Engineer: The target is Immunity protein 10 from Pseudomonadota, possibly just one domain of it, and the binder is a nanobody, numbered sequentially along its chain.

Target sequence: MKLEFIANDVNYFFEDGIHILGFADNANEPQEYVIFERSIEFDEQDRKLGQDTYFVEVCADGSAGYGGIRLVSFLAGTLKIEFEEDAKWCGELSFIQIDIQLIKDYGRIKDWLLAIFSKTDTLVEFESGKLL

Starting nanobody: QVQLQESGGGLVQAGGSLRLSCAASGTTFTIYEMGWYRQAPGKERELVAGITSRGITKYADSVKSRFTISRDNAKNTVYLQMNSLKPEDTAVYYCAARTVFNPDIIYWGQGTQVTVSS

What is the site like?

Analyst: It is mostly strands, where the target's hydrophobic F13, I18, I20, Y33, I35 and F55 lie among the acidic E15, E37 and E57. Its loops add D16 and the stretch from A27 to P30. All the structures here are computed rather than measured, as is each effect, which comes from comparing modelled interfaces. Every mutant is built on the best design so far, the reference, and judged against it.

Engineer: Take I31V with S53W. The binder's I31, in CDR1, rests on target P30 and Y33, while S53, in CDR2, grazes target E37 and E57. What does the pair do to affinity?

Analyst: It is predicted to leave it about the same, so the reference stands. V31 keeps the isoleucine's partners, W53 reaches target I35, and binder T28 gains a hydrogen bond to the backbone of target P30. These additions bring no clear net benefit.

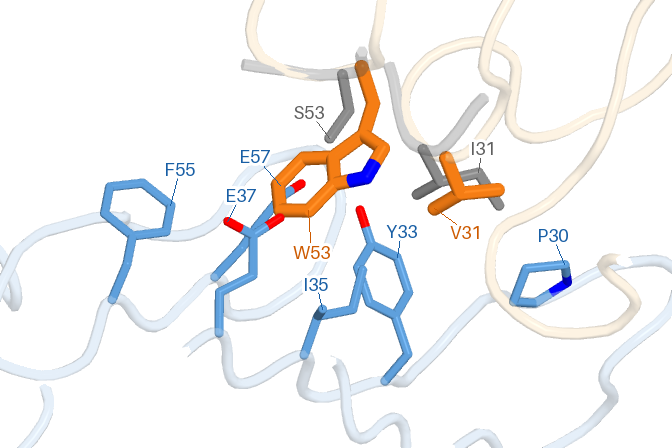
I31V and S53W near target P30, Y33 and I35, with old side chains gray, new ones orange and target residues blue. The close-ups each come from a single predicted structure, whose polar contacts are dashed; only those that persist from model to model count as bonds in the text.

Engineer: How would you categorise S53D, at that same serine beside target E37 and E57?

Analyst: Affinity-enhancing in the prediction, and it becomes the reference. Charge doesn't explain this, since D53 sits near two like charges. The benefit may come through CDR1, where T30 now hydrogen-bonds to target Y33 and E57, and I31 meets target I35.

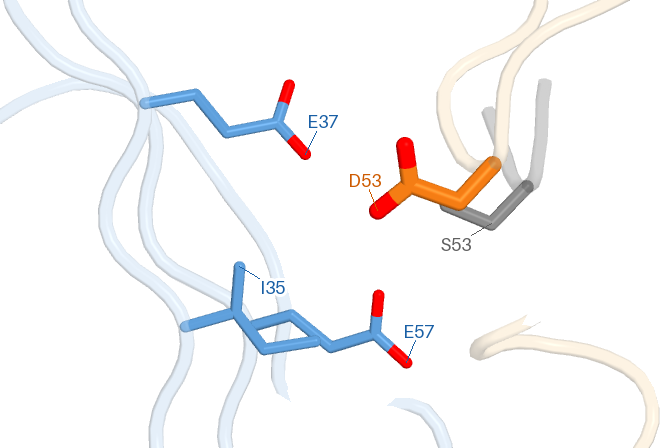
S53D with target I35, E37 and E57.

Engineer: Next door, binder R54 lies against target E37 and F55, with a salt bridge to E37 and a hydrogen bond to S39. R54Y: keep or toss?

Analyst: Toss; predicted binding worsens, and the mutant has no reliable placement. Tyrosine cannot form the salt bridge, which probably matters with so many carboxylates close together.

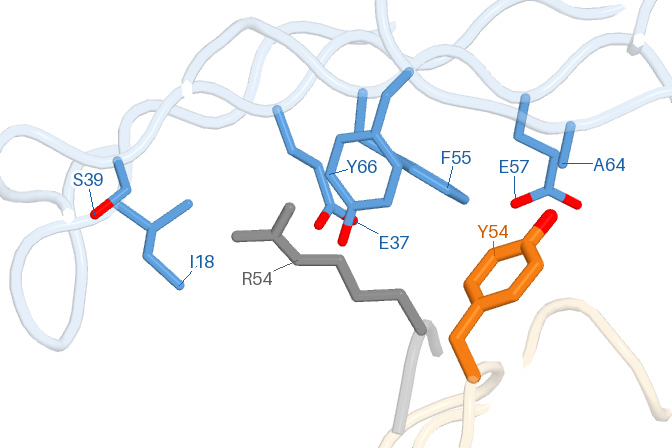
R54Y with target E37, S39, F55 and Y66.

Engineer: The binder's I105, in CDR3, makes no lasting contact with the target. Does I105N change affinity?

Analyst: Hardly at all in the model, so it isn't carried forward. N105 also stays clear of the target, which may be why polarity matters little. The hydrogen bond from binder T30 to target Y33 disappears without evident cost.

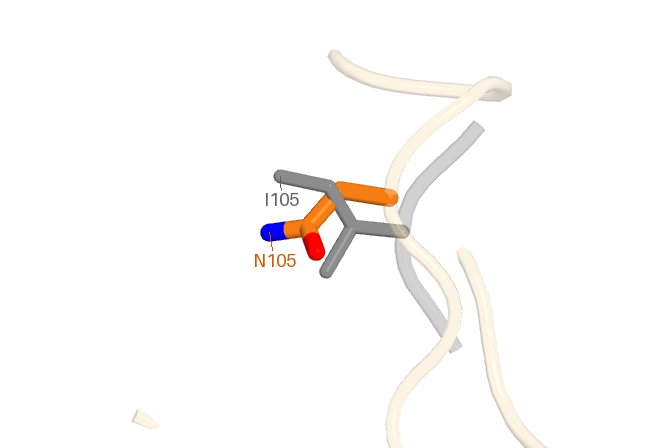
I105N, with no target residue near enough to draw.

Engineer: Also in CDR3, R98 forms a salt bridge with target E15. Which category does R98F fall into?

Analyst: Affinity-reducing, by prediction, and we drop it. The complex becomes too uncertain to read contacts from. This arrangement of the loops seems to depend on the charge pair.

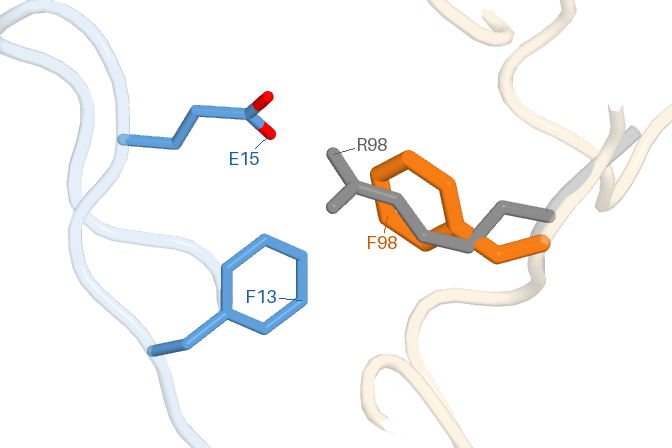
R98F with target F13 and E15.

Engineer: Now T28S, F101L and N102I together. Binder T28 touches target Y33 and A60. F101, in CDR3, nestles among target G22, F23, A24, A27, P30, Y33 and I35, and N102 hydrogen-bonds to target N28 and the A27 backbone. Worth keeping?

Analyst: No; binding is expected to weaken, and no convincing complex emerges. Leucine may fill the ring's hollow less well, and isoleucine has no side-chain hydrogen bonds to offer, but the three effects can't be separated.

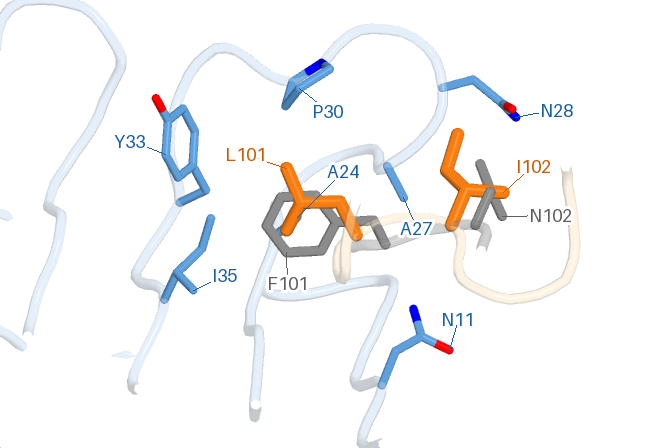
F101L and N102I with target A24, A27, N28, P30, Y33 and I35.

Engineer: What happens to affinity with D53N and R98Y? Binder D53 is near target E37 and E57, and R98 pairs with target E15.

Analyst: Predicted affinity falls sharply, with no dependable pose, so neither stays. Neutralising D53 should ease repulsion, yet any relief is outweighed. The missing salt bridge is a plausible cause, though D53N may contribute.

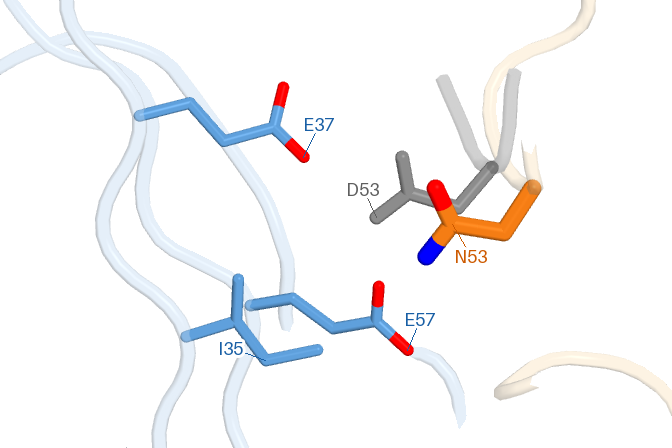
D53N with target I35, E37 and E57.

Engineer: Categorise T27S with F101S. In CDR1, T27 only brushes target E29, while binder F101 fills the hollow by target P30, Y33 and I35.

Analyst: Strongly affinity-reducing in the model, which cannot settle on a placement. We discard it. I suspect F101S, since a small polar serine would leave that hydrophobic surface uncovered, but it isn't tested alone.

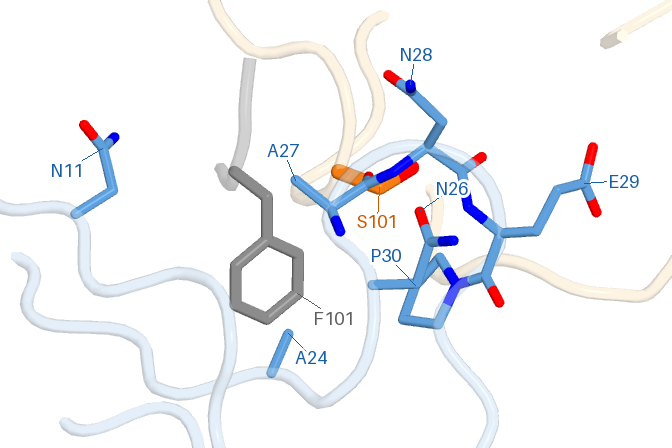
F101S laid onto the reference's pose, with target A24, A27, N28 and P30.

Engineer: The binder's E33, in CDR1, sits close to the like-charged target E15. Keep or toss E33Y?

Analyst: Keep; predicted binding improves, making this the reference. The new tyrosine has no consistent contact, so removing repulsion is a likely reason. CDR1 also rearranges: F29 takes over target P30 and Y33 from I31, Y32 meets target F13, and T30 loses its hydrogen bond to target Y33.

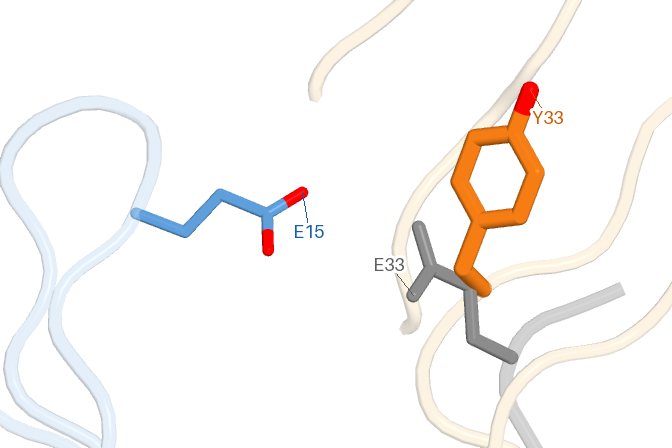
E33Y with target E15.

Engineer: With that tyrosine in place, binder R98 still pairs with target E15. What does R98F do to affinity here?

Analyst: It reduces it greatly in the prediction, and is set aside. F98 finds no stable partner. Binder Y33 reaches target I20, but I31 takes back F29's contacts and Y32 leaves target F13. The salt bridge may help hold the new CDR1 arrangement.

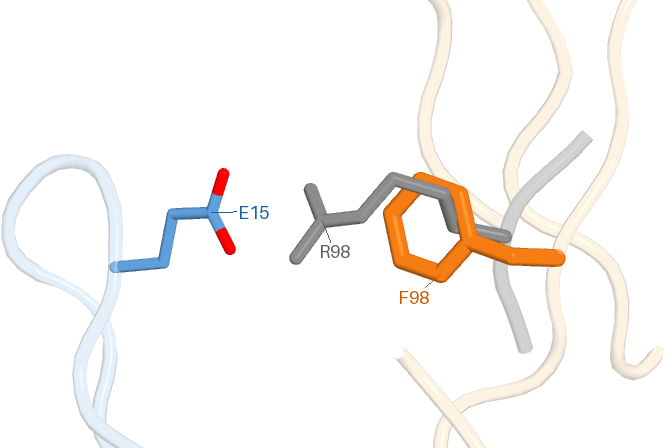
R98F with target E15.

Engineer: And how do you class R98F combined with N102V? Besides the bridge to target E15, that replaces binder N102, now only skimming target A27 and N28.

Analyst: Strongly affinity-reducing again, as computed, so the reference holds. F98 touches target F13 and V102 touches target A27, but CDR1 shifts just as with R98F alone. Those hydrophobic contacts apparently cannot make up the loss.

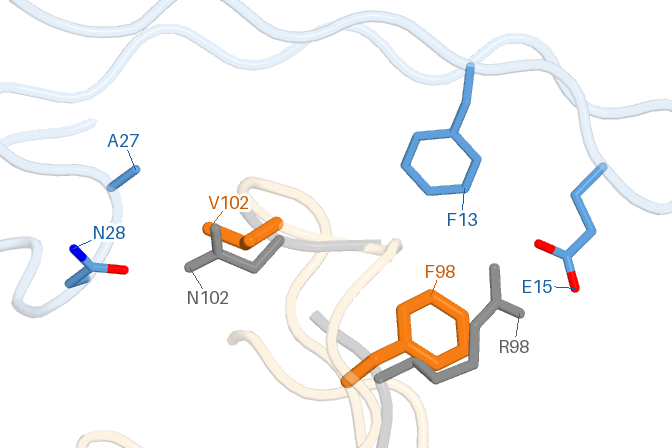
N102V and R98F with target F13, E15, A27 and N28.

Engineer: Try N102V with I105N. Binder N102 has that faint contact with target A27 and N28, and I105 has none that lasts. Keep or toss?

Analyst: Keep both; modelled binding improves, and this is the new reference. V102 sits against target A27, a natural hydrophobic partner, while N105 remains unengaged. Valine is the likelier contributor, though I105N was neutral on an earlier reference and isn't isolated on this one.

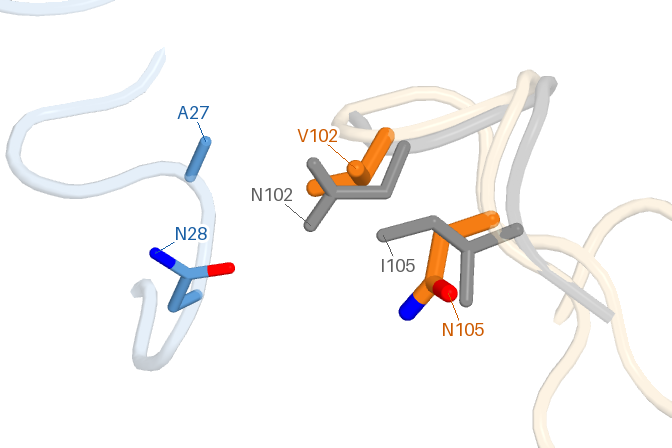
N102V and I105N with target A27 and N28.

Engineer: What about Y32N, R98F and I106D? Binder Y32 lies on target F13, E15 and I20, R98 bridges to E15, and I106, in CDR3, has no regular partner. Which way does affinity go?

Analyst: Up, in the prediction, and all three enter the reference. The pose shifts: F98 and binder Y33 both settle on target F13 and E15, N32 retains F13 and I20, and D106 stays unengaged. Binder F29 moves from target P30 and Y33 to N28, and T30 loses a backbone hydrogen bond to target E57. Perhaps the smaller N32 makes room for aromatic packing to replace the salt bridge, but the credit belongs to the combination.

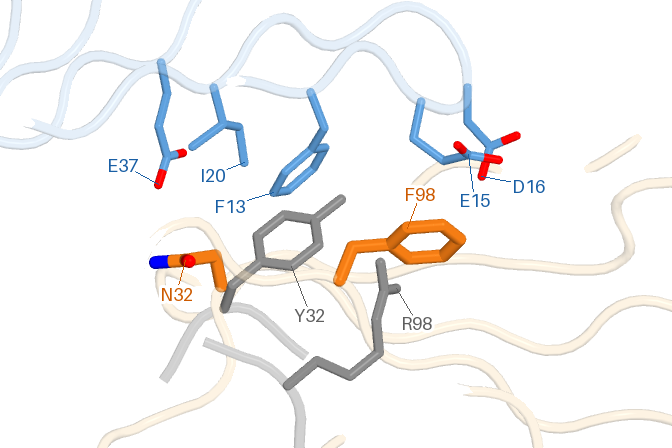
Y32N and R98F with target F13, E15, D16 and I20.

Engineer: Categorise N32Y, F98Y and P103S. Binder N32 contacts target F13 and I20, F98 covers F13 and E15, and P103, in CDR3, lightly touches target D9, N11 and A27.

Analyst: Predicted to be strongly affinity-reducing, with no trustworthy pose, so we reject it. Two bulkier side chains may crowd target F13, and losing proline may loosen CDR3. Any of them could be responsible.

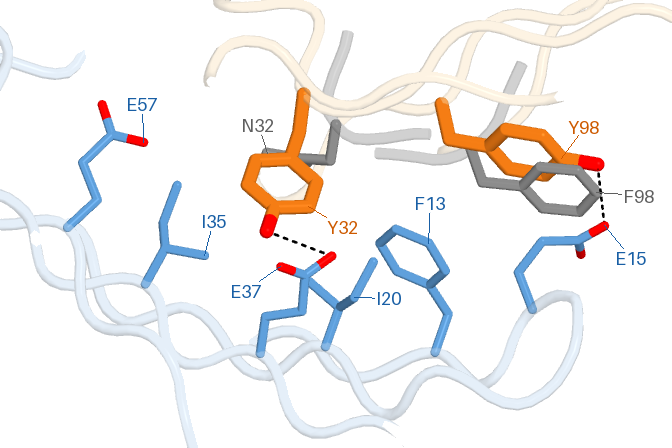
N32Y and F98Y with target F13, E15 and I20.

Engineer: Consider K58D, F98N and N105D. In CDR2, K58 rests on target I18. Binder F98 lies over target F13 and E15, and N105 now touches F13 too. Do we keep them?

Analyst: Toss them; predicted binding is far worse, and the placement becomes uncertain. The mutant brings negative charge to an acidic surface and takes a ring off target F13, both plausible penalties.

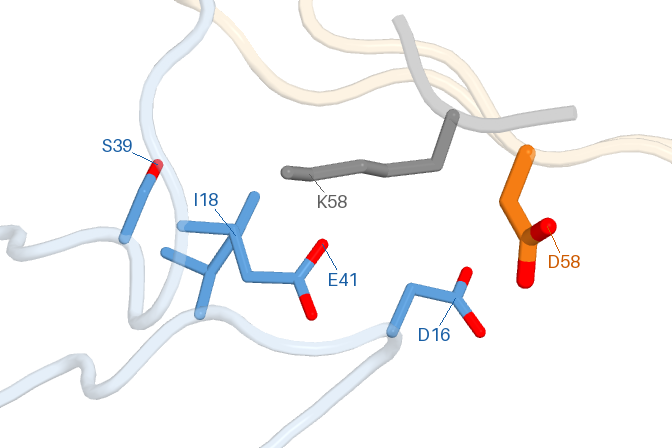
K58D with target D16, I18 and E41.

Engineer: Then T28S, Y33F and T52Q. Binder T28 grazes target N28 and E29, and T52, in CDR2, grazes target I18 and E37. Binder Y33 packs against target F13, E15, D16 and I18, and hydrogen-bonds to D16. What is the effect on affinity?

Analyst: A large predicted drop, without a credible complex, so the reference stays. Phenylalanine lacks the hydroxyl that could bond to target D16, and the longer glutamine may not fit, though neither is isolated.

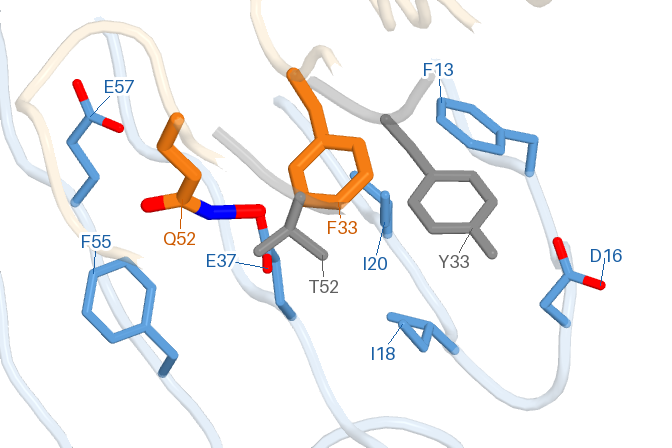
Y33F and T52Q with target F13, D16, I18 and E37.

Engineer: Where would you put F29I, R54Y and F101I? Binder F29 touches target N28, and R54 now just leans on target F55. F101 sits on target P30, Y33 and I35, with a backbone hydrogen bond to N28.

Analyst: Under affinity-reducing, as modelled, and they aren't kept. I29 meets target Y33, and Y54 contacts target E37, F55 and Y66, with a backbone hydrogen bond to Y66. Binder K58 bonds to target S39 and V100 reaches target I35. However, I101 keeps the packing without the bond to N28, while binder V102 leaves N28 and N32 leaves target F13. Those losses may outweigh the gains.

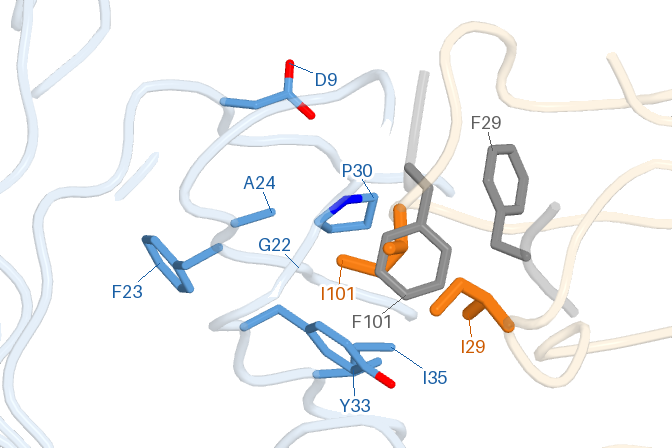
F101I and F29I with target A24, P30, Y33 and I35.

Engineer: Binder Y33 sits among target F13, E15, D16 and I18, hydrogen-bonded to D16. Y33W on its own: keep or toss?

Analyst: Toss; binding is expected to be much worse, and no well-defined pose remains. Tryptophan is bulkier and lacks the hydroxyl, so this spot probably needs tyrosine's particular shape and hydrogen bonding.

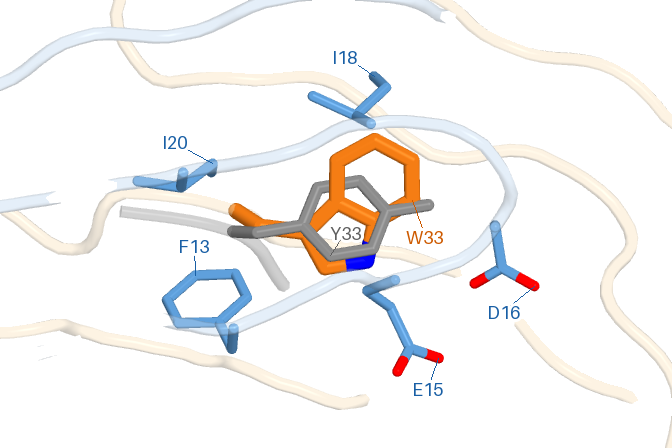
Y33W with target F13, E15, D16, I18 and I20.

Engineer: Which design comes out best overall?

Analyst: The one carrying Y32N, E33Y, S53D, R98F, N102V, I105N and I106D. It is predicted to bind far better than the start, with a confidently modelled interface.

Its sequence: QVQLQESGGGLVQAGGSLRLSCAASGTTFTINYMGWYRQAPGKERELVAGITDRGITKYADSVKSRFTISRDNAKNTVYLQMNSLKPEDTAVYYCAAFTVFVPDNDYWGQGTQVTVSS

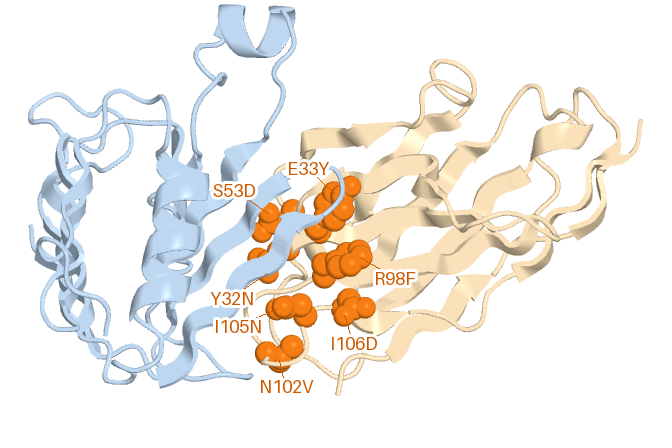
The whole final complex, with the target pale blue, the binder pale orange and side chains that differ from the start as orange spheres.

Engineer: So what does this target want from a binder?

Analyst: The predictions favor covering target F13, with phenylalanine at binder position 98, tyrosine at 33 and compact asparagines at 32 and 105. That tyrosine and the binder's framework Y37 both hydrogen-bond to target D16. In CDR3, they favor a hydrophobic run: V100 along the strands at target F13 and I20, F101 on target P30, Y33 and I35, and V102 by target N28, secured by backbone hydrogen bonds to target N11 and N28. In CDR2, they support keeping R54 on target F55 and K58 on target I18.

They argue against glutamate or tryptophan at binder position 33, and every mutant with a smaller residue at 101 fares worse, though always alongside other substitutions. Charge depends on context: binder D53 helps despite its acidic neighbours, and R98 is best left paired with target E15 unless the surrounding residues change with it.